Redesigning an antibody against a MerR family regulator

A tryptophan sits among the helices of the MerR family transcriptional regulator from Oenococcus sicerae, with aliphatic and charged side chains nearby. This patch is the target of an antibody Fv. All structures and binding changes here come from computation, and none from measurement.

Target sequence: MLSVKDVSKRLHLTAYTIRYYDDQGLFPNTSRDVNNQRQFAEDDLVWIHTIDCFRQAGMTVKELRHYTDLVQSGPSTQAERYQMILKLQKKAVSEMAAIQKRMIVINRKLAFYGQALTSDEKNQS

Starting antibody: VH: QVQLQQSGPELVRPGASVKMSCKASGYTSRNLIMHWVKQRPGQALEWIGMISELFSVNTLNQKFRGKATLNVDKSSNTAYMQLSSLTSEDSAVYYCARRGYDSVYWGQGTTLTVSS VL: DIQMTQSPASLSASVGETVTITCRASENIYNSLTWYQQKQGKSPQLLVYNADYLAEGVPSRFSGSGSGTQFSLKINSLQPEDFGGYFCQHILRPPYTFGGGTKLEVK

In silico complex, binder last:
């Protein structure tokens, strides 16, 4: 069995994040040892990694809990799970487009200040 | 440590069916996740399909639809694959494999020989 | 289906040499590539996952690289135990197809 510290090292997640996800009901298989410390199986690493990836991609905790409940309900819920991931994909595509627009402004300011710095060097010579 | 023990070699006639097993052992396994792979001598490995209790999914490669059937018995921690309507093309070594986050464990393989 | 083209199919090299094996995917698989070693008569063994992460216990003379459609496995300073078969596999979406393999033989 793996401790929170073991999972933290393996997945490069903070112990706080792992405990938070578990406290939110996102880990259906977490158990406790005789000292009431969390224990994880090796296959839980894949699950925890998946949950974290979905969270970082923009799923809310409420949506993650719903996804977890759907998985626990069995194979019959696969179509609804697919629709949840498709919605997440659309959100990610929109965020990529927004980031591209921000990069246009950032790159223009880099060019603007880069030109000003070069002009200052020339005027001082 | 996860260990995968596969059933022994099989010698069968064309047209028959065979059922192979893959027993997982390891004190940290709670959900049976199993992939199946075919290897003919001198040929590339072929992914047959998977069953995952962790994600509640059962998927076959379309090439093996009607040929392979995958099942699990959680109480014995054993995955099964049945191959039907056997031909000489089914003669191969069949592996079970368990893919984790940063690891993949393989069974020792089951040799199937289909001979008239 | 995503097709994996692995090259070369056969490679002869001497102990101490550095060799490189490549896999090309028919479409973008990001970093979803795995490398295996397979000795004759044995099960495959994981070498590299996620294109460039070494599996536990794999010697540091092995390295994976690449992303998108082009991937490489490099073996620095070949050792006698490195001769055998090598396969790539993508894990982006089913079916999880393998490359054709590379047989690494002593020269």
């Amino acid at each position: 069995m793996l401790s929170v510290k073991d999972v933290s090292k393996r997945l490069h997640l903070t112990a706080y994040t792992i405990r938070y996800y578990d406290d939110q009901g996102l880990f259906p298989n977490t158990s406790r040892d005789v000292n009431n410390q969390r224990q994880f199986a090796e296959d839980d690493l894949v699950w925890i990694h998946t949950i974290d990836c979905f969270r970082q991609a923009g799923m809310t905790v409420k949506e993650l809990r719903h996804y977890t409940d759907l998985v626990q309900s069995g194979p019959s819920t696969q179509a609804e799970r697919y629709q949840m991931i498709l919605k997440l994909q659309k959100k990610a595509v929109s965020e990529m487009a927004a980031i591209q627009k921000r990069m246009i402004v950032i790159n223009r300011k880099l060019a603007f200040y880069g030109q000003a710095l070069t002009s200052d060097e020339k005027n001082q010579s | 440590q996860v260990q995968l023990q596969q059933s022994g070699p099989e010698l069968v006639r064309p047209g028959a069916s065979v059922k192979m097993s893959c027993k997982a052992s390891g004190y940290t396994s709670r959900n049976l996740i199993m992939h199946w792979v075919k290897q003919r001598p001198g040929q590339a490995l072929e992914w047959i399909g998977m069953i995952s209790e962790l994600f509640s999914v059962n998927t076959l490669n379309q090439k093996f639809r009607g040929k392979a059937t995958l099942n699990v018995d959680k109480s014995s921690n054993t995955a099964y694959m049945q191959l039907s309507s056997l031909t000489s093309e089914d003669s191969a070594v069949y592996y079970c494999a368990r893919r984790g986050y940063d690891s993949v464990y393989w069974g020792q393989g089951t040799t199937l020989t289909v001979s008239s | 289906d995503i097709q994996m083209t692995q090259s070369p199919a056969s490679l002869s090299a001497s102990v101490g040499e550095t060799v490189t094996i490549t896999c090309r995917a028919s479409e973008n698989i990001y970093n979803s590539l795995t490398w295996y070693q397979q000795k004759q008569g044995k099960s495959p063994q994981l070498l590299v996952y996620n294109a460039d992460y070494l599996a536990e216990g794999v010697p540091s003379r092995f390295s994976g690289s690449g992303s998108g459609t082009q991937f490489s496995l490099k073996i620095n300073s070949l050792q006698p135990e490195d001769f055998g078969g090598y396969f790539c596999q993508h894990i982006l979406r089913p079916p999880y197809t393998f490359g054709g393999g590379t047989k690494l033989e002593v020269k």

Residues are numbered sequentially along each chain. Each mutant is compared with the parent sequence, meaning the best design so far.

Q: Heavy Glu53 has no steady target contact. Heavy Ser56 lies against target Gly74 and Pro75 and hydrogen bonds with Val71 and Gln78. Do heavy E53Q and S56A sacrifice predicted binding strength?

A: No, predicted strength improves, and both replacements enter the parent sequence. Gln53 stays off the target. Ala56 loses the bond to Val71 but keeps the other contacts, and its backbone gains a bond to target Arg81. Heavy Arg30 also loses a bond to target Ser31. A methyl group may suit this loop, though neither replacement is tested alone.

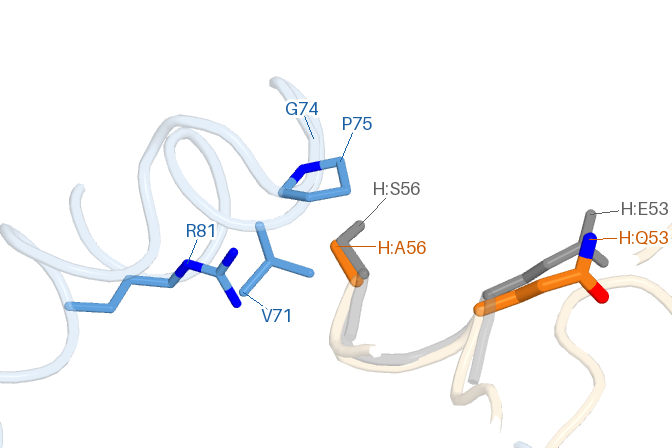
Heavy S56A and E53Q with target Val71, Gly74, Pro75 and Arg81, with old side chains gray, new ones orange and target residues blue. In every panel, a dashed line is a polar contact in that particular model; the text goes by what most predictions agree on, which may be fewer bonds.

Q: Heavy Arg30, in CDR-H1, has no steady contact in this comparison. Is heavy R30K predicted to bind more tightly than the parent sequence?

A: No, predicted binding is essentially unchanged, and the parent stays. Lysine keeps the positive charge and likewise finds no lasting partner.

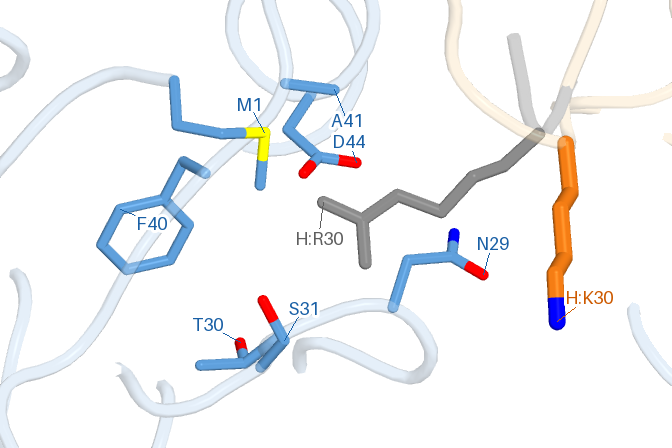
Heavy R30K with target Asn29, Ser31, Ala41 and Asp44.

Q: Light Tyr96, in CDR-L3, makes no steady contact with the target. What would you expect from light Y96Q?

A: Expect stronger binding, probably, so this replacement is carried forward. Gln96 makes no steady contact either, leaving the gain unexplained by the interface.

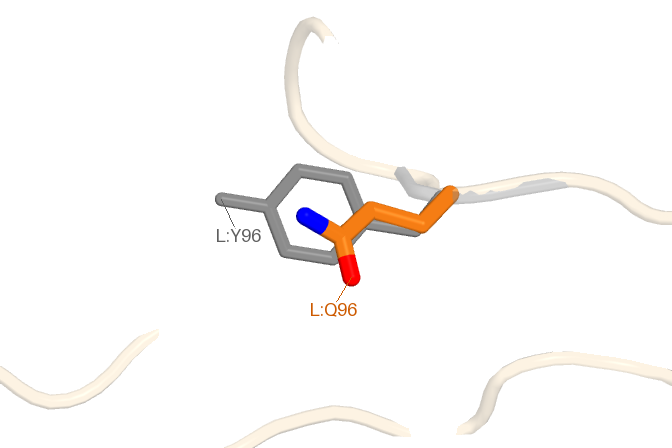
Light Y96Q, with no target residue close enough to draw.

Q: Heavy Tyr101, in CDR-H3, rests against target Leu11, Leu45 and His49. How does heavy Y101T alter recognition?

A: Modelled recognition worsens greatly. Threonine only grazes target Leu45 and Val46, and is probably too short to cover the largely hydrophobic surface under the ring.

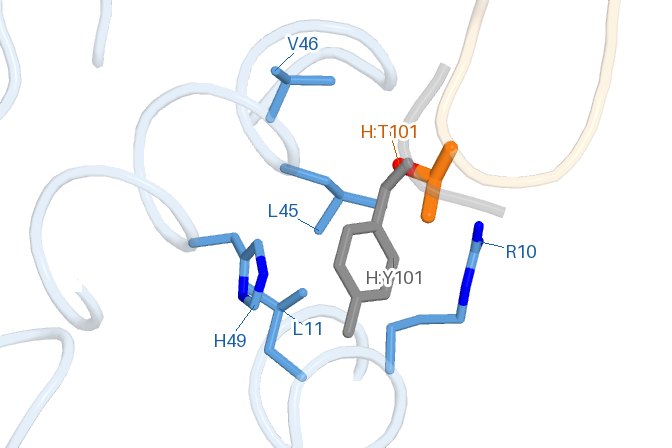
Heavy Y101T with target Leu11, Leu45, Val46 and His49.

Q: Heavy Arg30, whose contacts vary between models, here hydrogen bonds with target Asn29 and Ser31 and pairs with Asp44. Heavy Gly100 brushes target Val46, and heavy Asp102 forms a salt bridge with target Arg10. Would heavy R30T, G100L and D102S be expected to raise or lower binding?

A: They are predicted to lower it, and by a lot. Thr30 has no steady contact, Leu100 lies against target Glu42 and Asp43, and Ser102 hardly reaches Arg10. Lost charge pairs and a greasy side chain beside acids could each contribute.

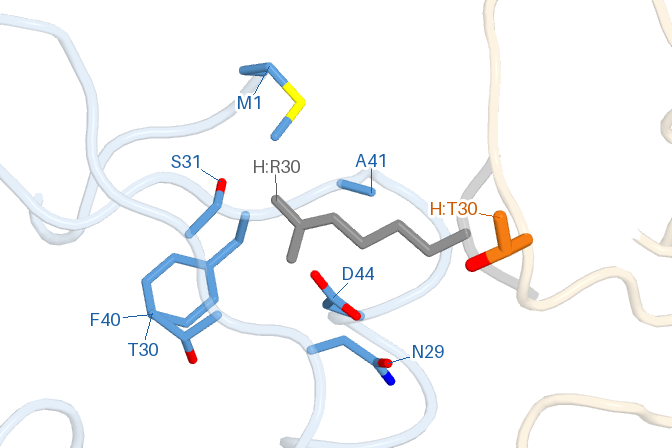
Heavy R30T with target Asn29, Ser31 and Asp44.

Q: Heavy Tyr27 has no steady contact, while heavy Tyr101 covers target Leu11, Leu45 and His49. Verdict on heavy Y27I with Y101V?

A: Strongly detrimental, by prediction. Ile27 skims target Asp43, and Val101 keeps the tyrosine's partners and adds Val46. These contacts do not explain the drop. Valine may fill the space less well than a ring, or Y27I may disturb CDR-H1.

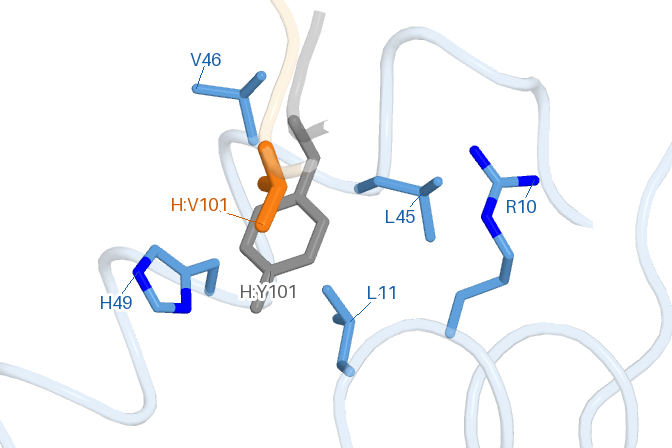
Heavy Y101V with target Leu11, Leu45, Val46 and His49.

Q: Heavy Ser29 hydrogen bonds with target Asp43, and heavy Asp102 pairs with target Arg10. Heavy Phe55, in CDR-H2, nestles against target Val46, Trp47 and Thr50, its backbone bonding to Arg81. Do heavy S29D, F55M and D102S sacrifice computed strength?

A: Yes, much predicted strength is sacrificed, and the antibody cannot be placed reliably. Plausible causes include an acid facing Asp43, a missing aromatic ring and a lost salt bridge.

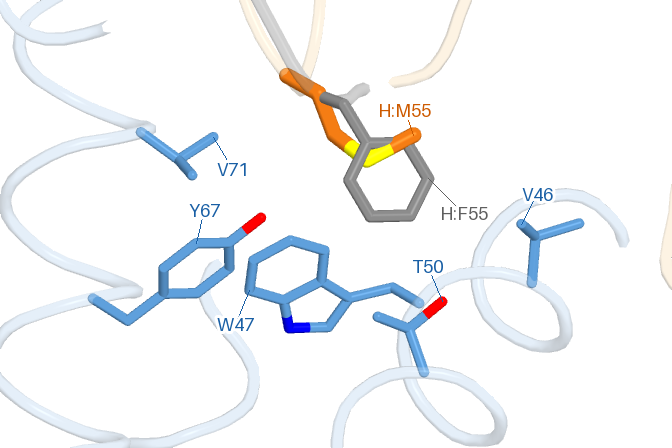
Heavy F55M with target Val46, Trp47 and Thr50.

Q: Heavy Asp102 pairs with target Arg10. Is heavy D102H alone expected to bind more tightly than the parent sequence?

A: No, predicted binding is far weaker, with no trustworthy bound arrangement. Histidine is larger and lacks the negative charge, which suggests that the salt bridge matters.

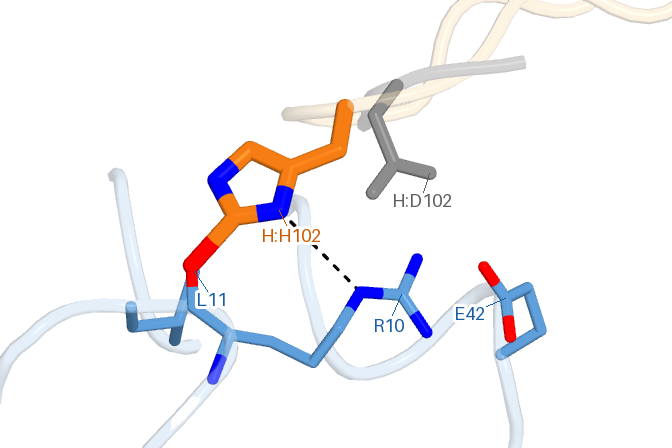
Heavy D102H with target Arg10, Leu11 and Glu42.

Q: Heavy Ser29 bonds to target Asp43, and heavy Tyr101 sits on target Leu11, Leu45 and His49. What would you expect from heavy S29N with Y101T?

A: Expect much weaker binding, with an uncertain position on the target. Y101T is already costly alone, so this says little about heavy Asn29.

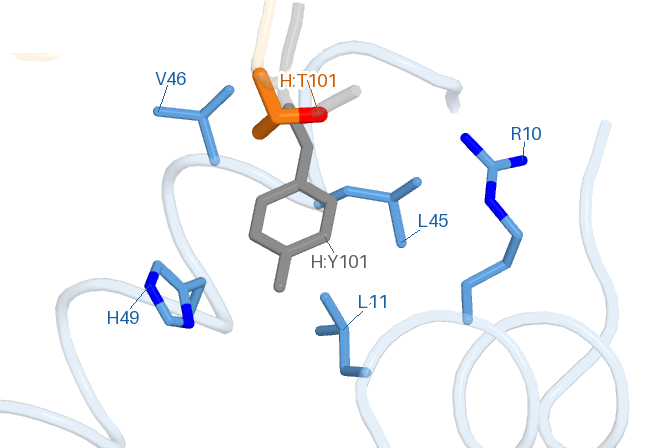
Heavy Y101T with target Leu11, Leu45, Val46 and His49.

Q: Heavy Asn31 lightly touches target Asn29 and Asp43, while heavy Phe55 meets target Val46, Trp47, Thr50 and Arg81. How do heavy N31E and F55W alter recognition?

A: Predicted recognition worsens sharply. Trp55 moves to target Gly74 and Pro75, and Glu31 grazes Asp43 and Val71. Heavy Leu54 loses target Val46 and Trp47, and heavy Ala56 loses its bond to Arg81. The larger ring may not fit, or the new acid may repel Asp43.

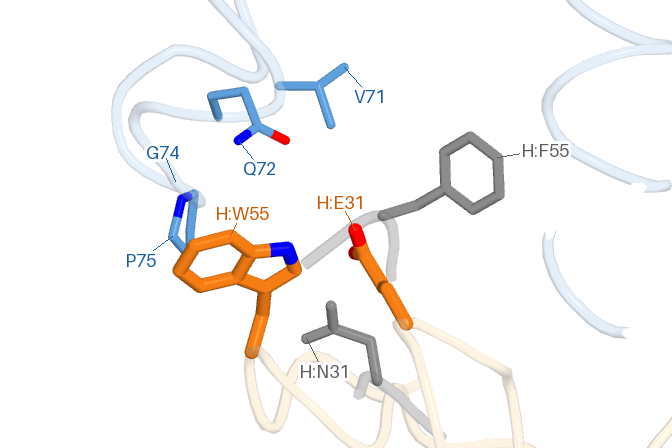
Heavy F55W and N31E with target Val71, Gln72, Gly74 and Pro75, the old antibody laid onto the new pose.

Q: Heavy Phe55 lies against target Val46, Trp47 and Thr50, and heavy Arg98 forms a salt bridge with target Asp43. Would heavy F55Y and R98V be expected to raise or lower binding?

A: They are predicted to lower it steeply. No dependable complex emerges. An added hydroxyl may sit poorly in this hydrophobic patch, but the change at 98 could also be responsible.

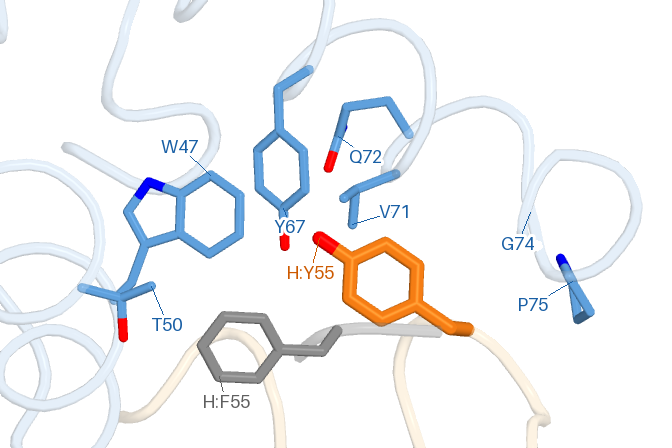
Heavy F55Y with target Trp47, Thr50, Tyr67 and Val71, the mutant laid onto the earlier design's pose.

Q: Heavy Thr28 brushes target Ala41. Heavy Ala56 touches target Gly74 and Pro75, its backbone bonding to Gln78 and Arg81. Verdict on heavy T28M with A56Y?

A: Detrimental, in the model. Met28 still only brushes Ala41. Tyr56 adds contact with target Val71 and Gln72 but loses the bond to Arg81, perhaps because its bulk shifts the backbone.

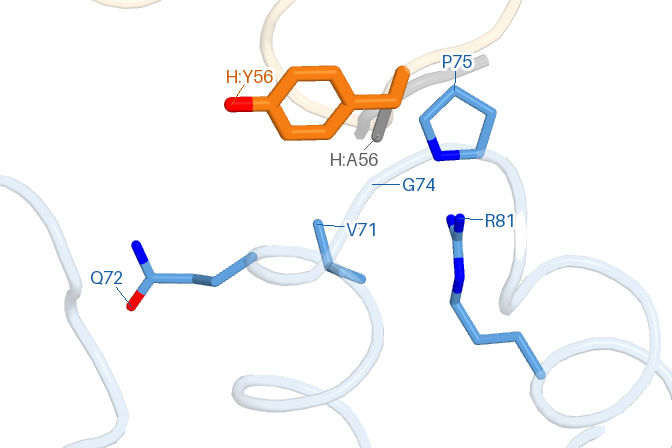
Heavy A56Y with target Val71, Gln72, Gly74, Pro75 and Arg81.

Q: Heavy Tyr101 spans target Leu11, Leu45 and His49. Does heavy Y101S sacrifice modelled strength?

A: Yes, predicted strength falls a long way, and no convincing placement is found. Like threonine, serine keeps a hydroxyl, so the ring is probably what counts.

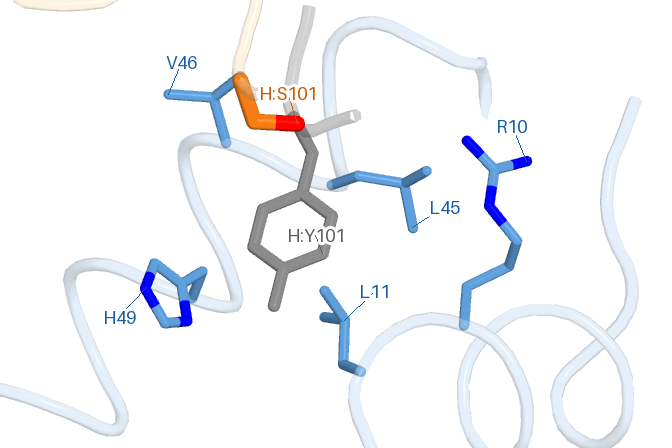
Heavy Y101S with target Leu11, Leu45, Val46 and His49.

Q: Heavy Arg98 pairs with target Asp43. Is heavy R98L expected to bind more tightly than the parent sequence?

A: No, predicted binding is about the same, and the parent is retained. Leu98 has no steady contact, so this salt bridge appears dispensable. That casts suspicion on F55Y in the earlier pair, although valine at 98 may behave differently from leucine.

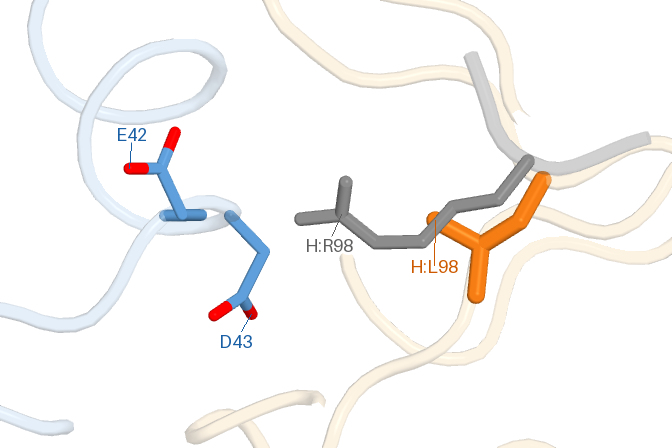
Heavy R98L with target Glu42 and Asp43.

Q: Heavy Arg30 here engages target Asn29, Ser31 and Asp44, heavy Val57 touches target Gln78, and heavy Arg99 has no steady contact. What would you expect from heavy R30K, V57M and R99Q?

A: Expect stronger binding, probably, and all are kept. Lys30 has no steady contact, Met57 stays against Gln78, and Gln99 grazes target Asp43. R30K alone is predicted to be neutral, which points toward the other replacements or the combination, but the contacts offer no clear reason.

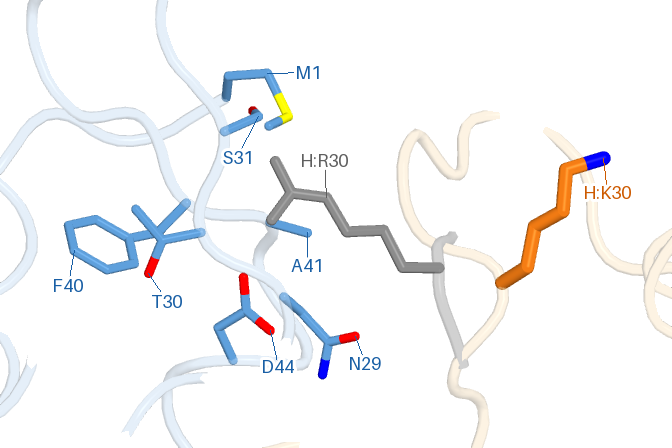
Heavy R30K with target Asn29, Ser31 and Asp44.

This mutant is the best overall, carrying heavy R30K, E53Q, S56A, V57M and R99Q with light Y96Q. It has a confidently modelled interface and is predicted to bind far better than the starting antibody.

Final antibody: VH: QVQLQQSGPELVRPGASVKMSCKASGYTSKNLIMHWVKQRPGQALEWIGMISQLFAMNTLNQKFRGKATLNVDKSSNTAYMQLSSLTSEDSAVYYCARQGYDSVYWGQGTTLTVSS VL: DIQMTQSPASLSASVGETVTITCRASENIYNSLTWYQQKQGKSPQLLVYNADYLAEGVPSRFSGSGSGTQFSLKINSLQPEDFGGYFCQHILRPPQTFGGGTKLEVK

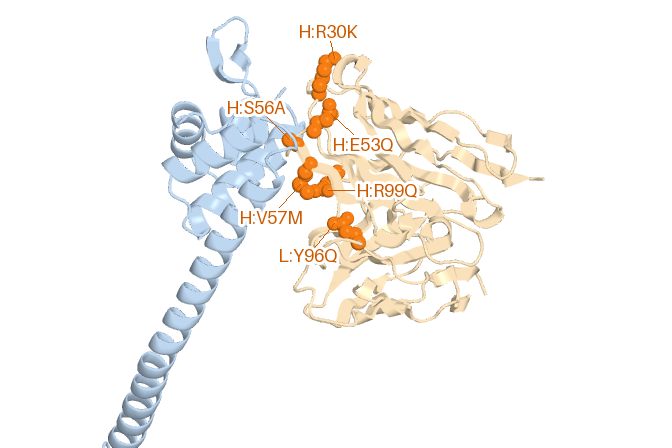
The final complex, with the target pale blue, the antibody pale orange and side chains that differ from the start as orange spheres.

The predictions favor an interface carried by heavy CDR-H2 and CDR-H3. The clearest preferences are an aromatic ring at heavy 101, over target Leu11, Leu45 and His49, and an acid at heavy 102, facing target Arg10. Heavy Leu54 and Phe55 supply hydrophobic cover for target Val46 and Trp47. Every mutant that replaces Phe55 fares much worse, though always with other changes present.

A small residue seems to suit heavy 56, beside target Gly74, with its backbone within reach of Arg81. Heavy 30 accepts lysine, and heavy 98 tolerates leucine. The models argue against shrinking heavy Tyr101 or removing the charge of heavy Asp102 and, more tentatively, against extra bulk at heavy 55 or 56 and new acids near target Asp43.